Side-chain replacements in an antibody against a DUF3303 protein

A glutamate on a helix, with nonpolar side chains nearby, marks the site on the DUF3303 domain-containing protein where this antibody Fv was modelled. All structures and changes in binding described here were predicted by computation, and none was measured.

Target sequence: MSLMDALFYWLQMKWVSSAHPDDEAARETLLFFAQILSEDHGLTSFEVSSMDAGKVHVTYLKFDGSSRTVWFDREAVEQLNREMFGSPDNGNDDSDEAEEEETV

Starting antibody: VH: QVQLVQSGAEVKKPGASVKVSCKASGYNIMFGIINWMRQAPGQGLEWMGWISSFPLEIKYADKFQGRVTFTLDTSISTAYMELSRLRSDDTAVYYCARLSPLQRSLEYWGQGTLVTVSS VL: DVVMTQSPLSLPVTLGQPASISCRSSQSLVNKRGVNYLHWYLQKPGQSPQLLIYKASNRASGVPDRFSGSGSGTDFTLKISRVEAEDVGVYYCMQSINDTYTFGQGTKLEIK

The two are predicted to dock like this:
Amino acid sequence: MSLMDALFYWLQMKWVSSAHPDDEAARETLLFFAQILSEDHGLTSFEVSSMDAGKVHVTYLKFDGSSRTVWFDREAVEQLNREMFGSPDNGNDDSDEAEEEETV
Amino acid sequence: QVQLVQSGAEVKKPGASVKVSCKASGYNIMFGIINWMRQAPGQGLEWMGWISSFPLEIKYADKFQGRVTFTLDTSISTAYMELSRLRSDDTAVYYCARLSPLQRSLEYWGQGTLVTVSS
Amino acid sequence: DVVMTQSPLSLPVTLGQPASISCRSSQSLVNKRGVNYLHWYLQKPGQSPQLLIYKASNRASGVPDRFSGSGSGTDFTLKISRVEAEDVGVYYCMQSINDTYTFGQGTKLEIK
């Protein structure tokens, strides 16, 4: 499994596990990808460093101290939760309500 | 309390196909890797391959490539192994087992399904 | 494929005595972090295999402490400090270093 694929799957499972905290298999799968990143690819750290409406940035550190930042399409990251569970009820974005701006 | 319960014993003729089921409980089968093994009478364990729902991926052992098909029906928490063009040397007990992701080991095994291939 | 070779294939043991089973792989089973993806299973007569040891040296839940695993890289050992009647069966090592898995041939442990 390539580094970029493992980061993407880890990120997707981070979203799923956050949305479904009682799902033990999802949590185990998140930890499995984290184990691949640390044990197979030699990363000493990896974390979401920023996120906006379109992108999720991940910064990771290797054993040699080198650091890199990559990004993933946010819609692609969120899609797994929607496809498997039909709703991102426990997602990080609660601002999707339709709004009409009232004039002052 | 992960449990894997397999379908019952089968008797088949050479050239037929067999489909063995493995029903999982105690975890969400969407997030697991189901491995298939077989054991001919008096012989050792032989790994046949695995299926994962996420990521969607299947690996077959080279020996079975082209004759075996793994499928997964997550709506009923059931994995399937279908072996085609059966030969008498396919007579074996077939096992499913769940890979424990953190251990990378086969911690939970089904009870086994005897498939007998005889003319 | 990774070839797994067990020794001995037949192991008659007197009750209460120690037993030792060797497993050797054709390739290293250790990853970049020093983790060995080598596991031990026991198949008792008429039963499915059961996990004894994972990652070379970790006992699975409920496994008695008379079972221990050791080794690294290509050479691994399962030890039973005092063999009991319930230890009868066939012992297998298995590797999971890559995306294909292989078992050793098995070691049949019998009480003599």

Antibody residues are labelled heavy or light and numbered sequentially along each chain. Each variant was compared with the parent sequence, the best design up to that point, and replaced it only by coming out ahead.

Variant 1. Heavy F54I in CDR-H2 was paired with light K32R in CDR-L1. The phenylalanine had rested against target Tyr9, Gln12, Met13, Phe33 and Leu80, while the lysine had grazed target Glu39 and Asp40. The prediction was about level, and neither replacement was kept. The isoleucine held only target Phe33 and Leu80, and the arginine hydrogen-bonded to the backbone of target Asp40. Their effects could not be separated.

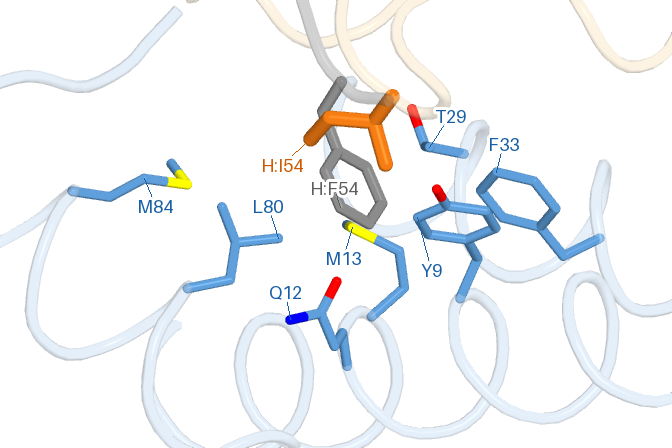
Heavy F54I near target Tyr9, Phe33 and Leu80, with the old side chain gray, the new one orange and target residues blue. Each close-up shows one of several predicted models, with close polar atoms joined by dashes; a bond that most other predictions lack is treated as absent in the text.

Variant 2. Heavy F31L in CDR-H1 came with heavy P101L in CDR-H3. The phenylalanine had sat among target Met13, Ala25, Ala26, Thr29 and Met84, and the proline against target Phe32. This pair came out far ahead in the prediction and became the parent sequence. Heavy Leu31 kept the same neighbours, though not a backbone hydrogen bond to target Thr29. Heavy Leu101 spanned target Glu28, Thr29 and Phe32 and hydrogen-bonded through its backbone to that glutamate, probably using the amide hydrogen that proline lacks. Elsewhere, heavy Asn28 engaged target Met84 and heavy Leu102 reached target Glu28, while light Tyr37 lost its hydrogen bond to target Glu39. Neither replacement could be credited alone.

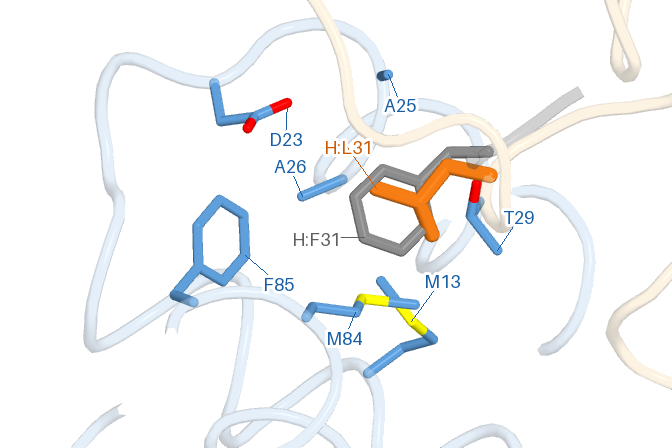
Heavy F31L among target Met13, Ala25, Ala26, Thr29 and Met84.

Variant 3. Heavy L101V shortened the side chain lying across target Glu28, Thr29 and Phe32. It was expected to hurt binding. Valine touched only target Phe32, and both the backbone hydrogen bond and the salt bridge from heavy Arg98 to target Glu28 disappeared. Leucine's reach probably helped seat the loop.

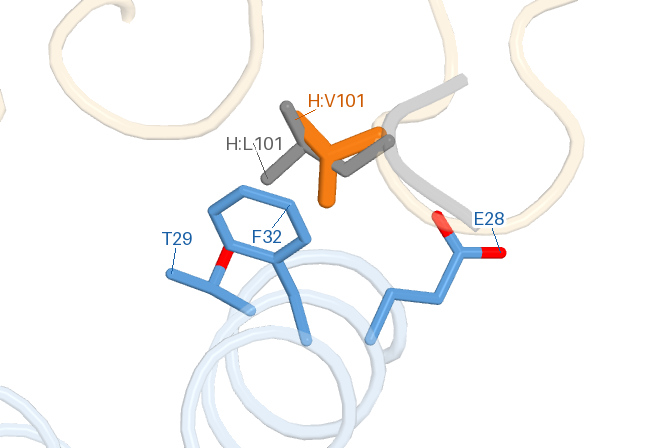
Heavy L101V beside target Glu28, Thr29 and Phe32.

Variant 4. Heavy R98M replaced the CDR-H3 arginine that formed the salt bridge with target Glu28. The variant fell behind in the prediction. Methionine found no lasting partner, and CDR-H1 lost contacts with target Met84 and Thr29. A long but uncharged side chain apparently could not stand in for arginine.

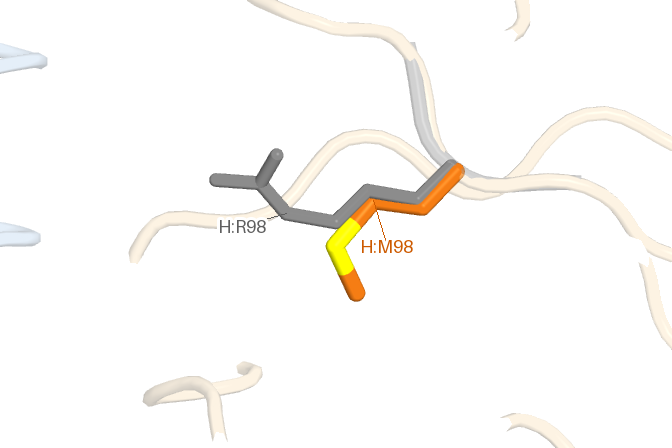
Heavy R98M, with the old binder superimposed on the new pose.

Variant 5. Heavy R98Y put an aromatic ring in place of the same partner of target Glu28. A large loss of binding was predicted. Tyrosine only brushed target Ala25 and Glu28, again suggesting that positive charge mattered here.

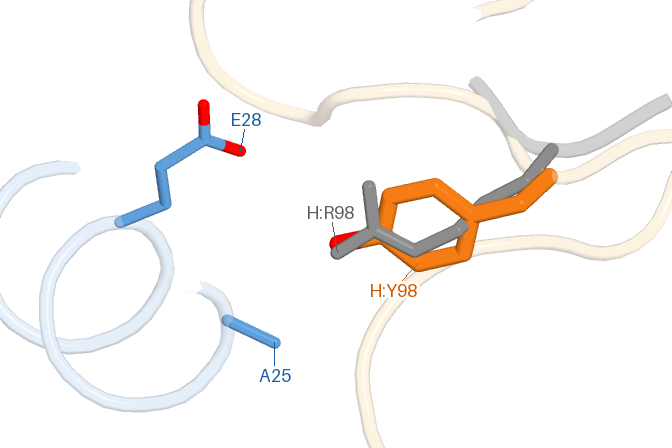
Heavy R98Y near target Ala25 and Glu28.

Variant 6. Heavy N28M changed the CDR-H1 asparagine that lay against target Met84 and hydrogen-bonded to its backbone. It came out far behind in the prediction. Methionine made no stable contact, the pose shifted, and heavy Leu31 left target Met13, Ala25 and Ala26. New contacts from heavy Ile29 and Met30 did not compensate, so the hydrogen bond may have kept the loop in register.

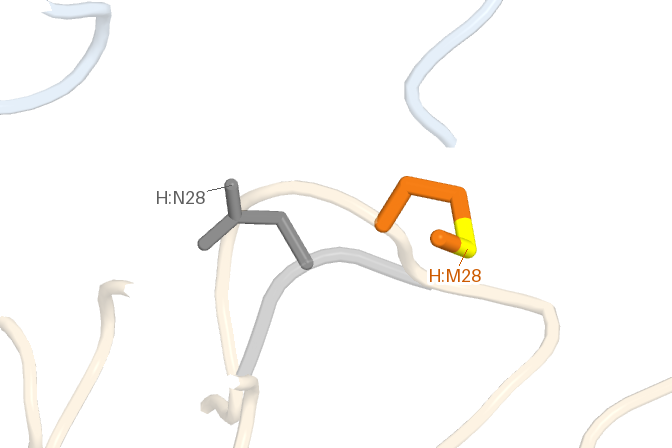
Heavy N28M, with the old binder overlaid on the new pose.

Variant 7. Heavy F54I, now alone, removed the ring touching target Tyr9, Gln12, Met13, Phe33 and Leu80. The replacement was expected to help and joined the parent sequence. Isoleucine retained target Tyr9, Phe33 and Leu80. Its compact shape may have fitted this nonpolar patch more comfortably, though the contacts alone did not explain the gain. The contrast with variant 1 could reflect either the changed parent or the absence of light K32R.

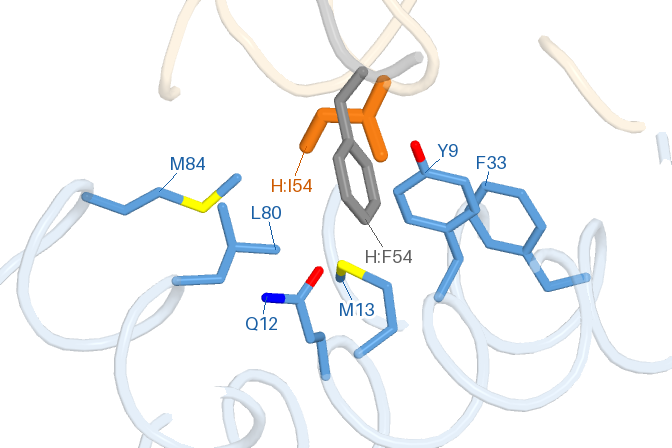
Heavy F54I among target Tyr9, Gln12, Met13, Phe33 and Leu80.

Variant 8. Heavy I54M placed a flexible chain where isoleucine met target Tyr9, Phe33 and Leu80. Predicted binding hardly moved, so isoleucine stayed. Methionine lost target Phe33 while heavy Met30 gained target Leu80, perhaps an even trade.

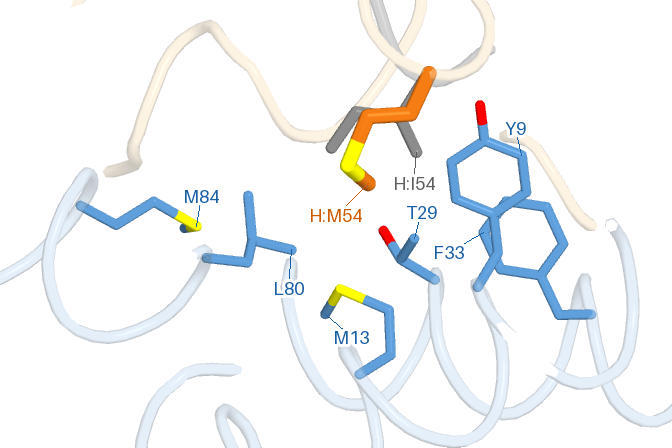
Heavy I54M beside target Tyr9, Phe33 and Leu80.

Variant 9. Heavy R98L and heavy L102F altered CDR-H3 together. In this parent's model the arginine only skimmed target Ala25 and Glu28, while the leucine lay against target Glu28, Leu31 and Phe32. The combination was expected to hurt greatly. The antibody could not be placed reliably, leaving the new contacts and each replacement's share unknown.

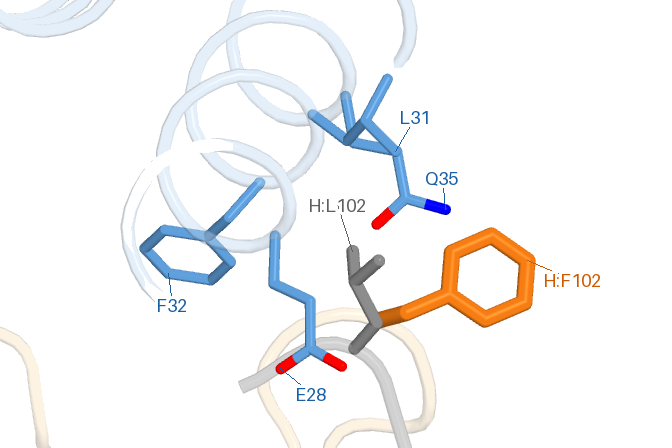
Heavy L102F near target Glu28, Leu31, Phe32 and Gln35.

Variant 10. Heavy L102W enlarged the residue resting on target Glu28, Leu31 and Phe32. The prediction put it far behind. Tryptophan kept only target Leu31, probably because its double ring was too bulky to settle against the helix.

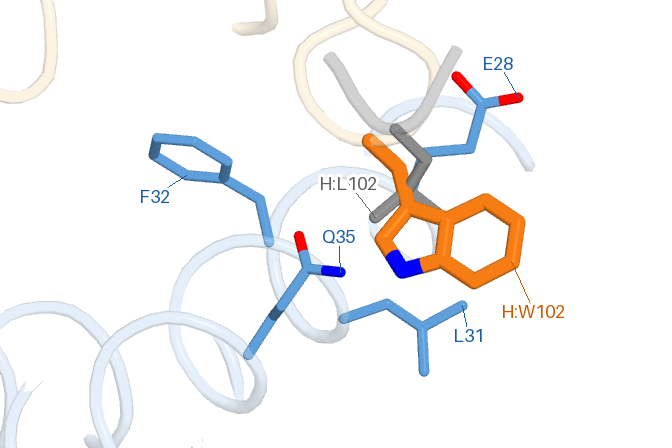
Heavy L102W beside target Glu28, Leu31, Phe32 and Gln35.

Variant 11. Heavy L31V trimmed the leucine nestled among target Met13, Ala25, Ala26, Thr29 and Met84. Predicted binding dropped sharply. No dependable pose emerged, so the idea that valine underfilled this pocket remained conjecture.

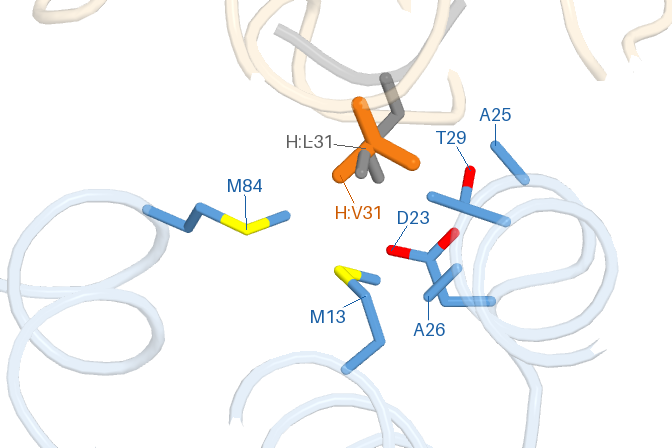
Heavy L31V with target Met13, Ala25, Ala26, Thr29 and Met84.

Variant 12. Heavy N28H exchanged the asparagine bonded to the backbone of target Met84. It came out ahead in the prediction and was carried forward. Histidine preserved the hydrogen bond and the packing and also reached target Phe85, although heavy Met30 lost target Met84. Its ring probably added useful surface while supplying the polar group that methionine had lacked.

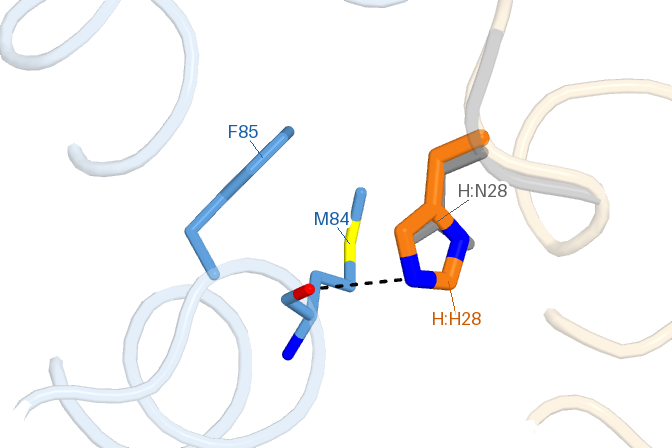
Heavy N28H next to target Met84 and Phe85.

Variant 13. Heavy L31W introduced the largest side chain where leucine contacted target Met13, Ala25, Ala26, Thr29 and Met84. This was expected to hurt severely. The modelled placement was too uncertain to interpret, but tryptophan may have crowded a pocket that had accommodated phenylalanine and leucine.

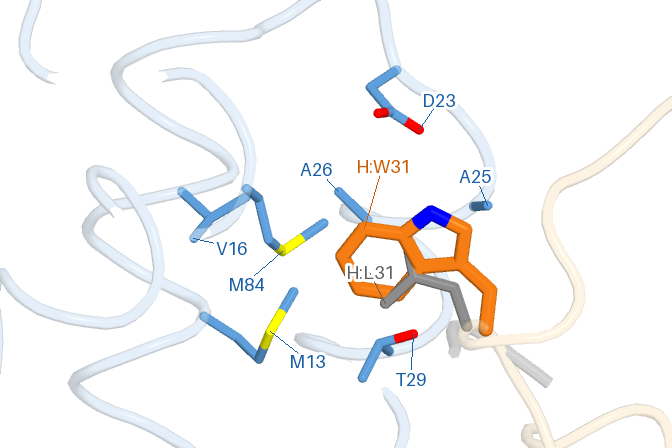
Heavy L31W with target Met13, Val16, Ala25, Thr29 and Met84.

Variant 14. Heavy L102Y set a phenol ring in place of the leucine touching target Glu28, Leu31 and Phe32. In the prediction it trailed the parent sequence. Tyrosine kept the first two but traded target Phe32 for Gln35, plausibly giving up a better nonpolar contact.

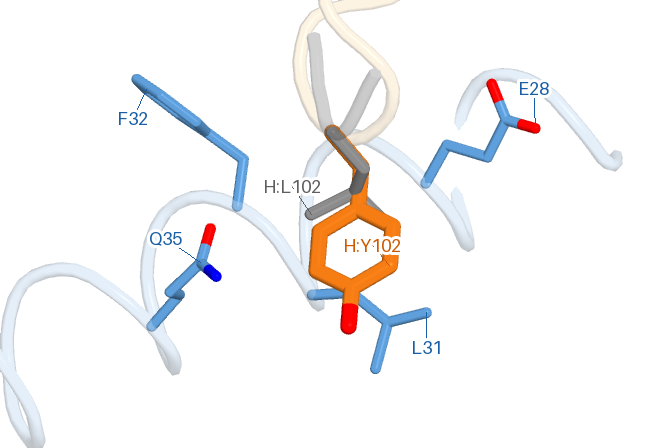
Heavy L102Y near target Glu28, Leu31, Phe32 and Gln35.

Variant 15. Light R33H replaced a CDR-L1 arginine leaning on target Glu39. It was expected neither to help nor to hurt, and was not adopted. Histidine made the same contact, suggesting that a full positive charge was unnecessary here.

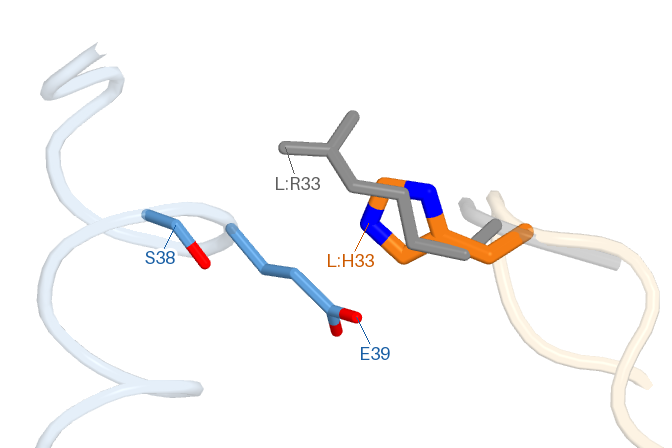
Light R33H beside target Ser38 and Glu39.

Variant 16. Light R33N was combined with light Y37L, also in CDR-L1. The arginine had touched target Glu39, and the tyrosine had just reached target Gln35. The prediction was roughly a tie, and the parent sequence stood. Asparagine hydrogen-bonded to target Glu39, leucine had no consistent partner, and light Lys32 gained a salt bridge with target Asp40. Competition from water may have limited the worth of these polar contacts.

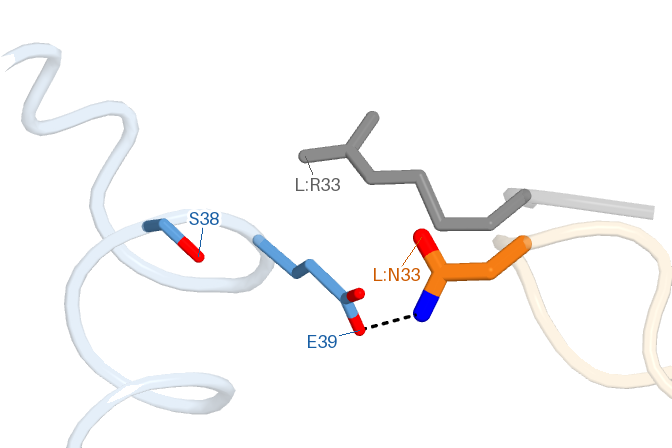
Light R33N beside target Ser38 and Glu39.

Variant 17. Heavy L102F, this time by itself, replaced the leucine lying on target Glu28, Leu31 and Phe32. It came out behind in the prediction. Phenylalanine held the two nonpolar residues but lost target Glu28. Like the other rings tried here, it seemed unable to match all of leucine's contacts.

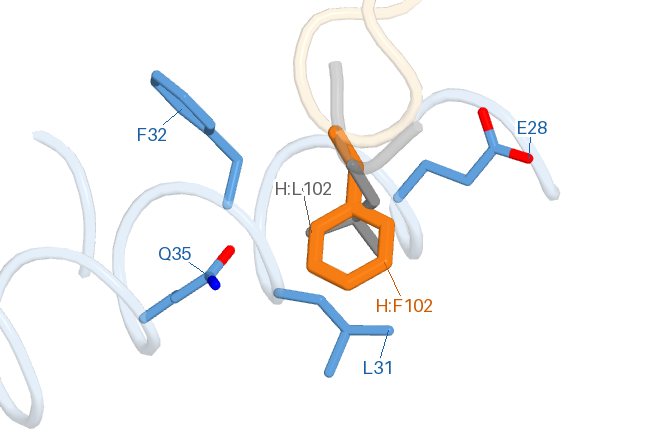
Heavy L102F with target Glu28, Leu31, Phe32 and Gln35.

The best design overall was variant 12, which carried heavy N28H, F31L, F54I and P101L. It came out far ahead of the starting antibody in the prediction, with a confidently modelled interface.

Final antibody: VH: QVQLVQSGAEVKKPGASVKVSCKASGYHIMLGIINWMRQAPGQGLEWMGWISSIPLEIKYADKFQGRVTFTLDTSISTAYMELSRLRSDDTAVYYCARLSLLQRSLEYWGQGTLVTVSS VL: DVVMTQSPLSLPVTLGQPASISCRSSQSLVNKRGVNYLHWYLQKPGQSPQLLIYKASNRASGVPDRFSGSGSGTDFTLKISRVEAEDVGVYYCMQSINDTYTFGQGTKLEIK

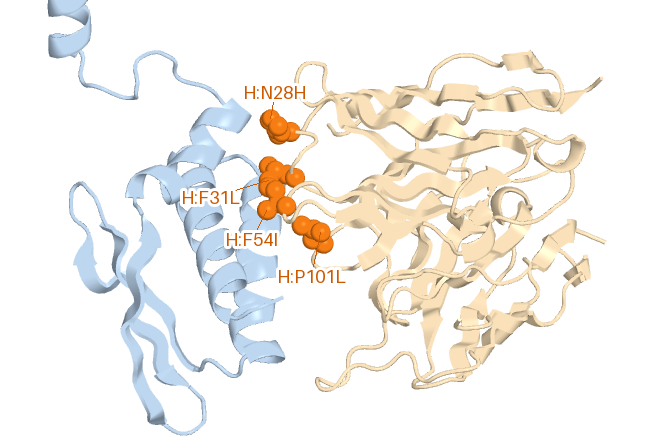
The final complex, with the target pale blue, the binder pale orange and side chains that differ from the start as orange spheres.

Against this target, the predictions favored an interface carried by the heavy chain, with medium-sized aliphatic side chains on the helices. Leucine suited heavy 31, between target Met13, Thr29 and Met84, and heavy 101 and 102, around target Phe32. Isoleucine suited heavy 54, near target Tyr9 and Leu80, with methionine about equal. The preferred polar anchors were heavy Arg98, opposite target Glu28, and heavy His28, bonded to the backbone of target Met84. The light-chain replacements tried made little apparent difference. The predictions argued against valine at heavy 31 or 101, tryptophan at heavy 31, aromatic rings at heavy 102, and giving up the charge at heavy 98 or the hydrogen bond at heavy 28.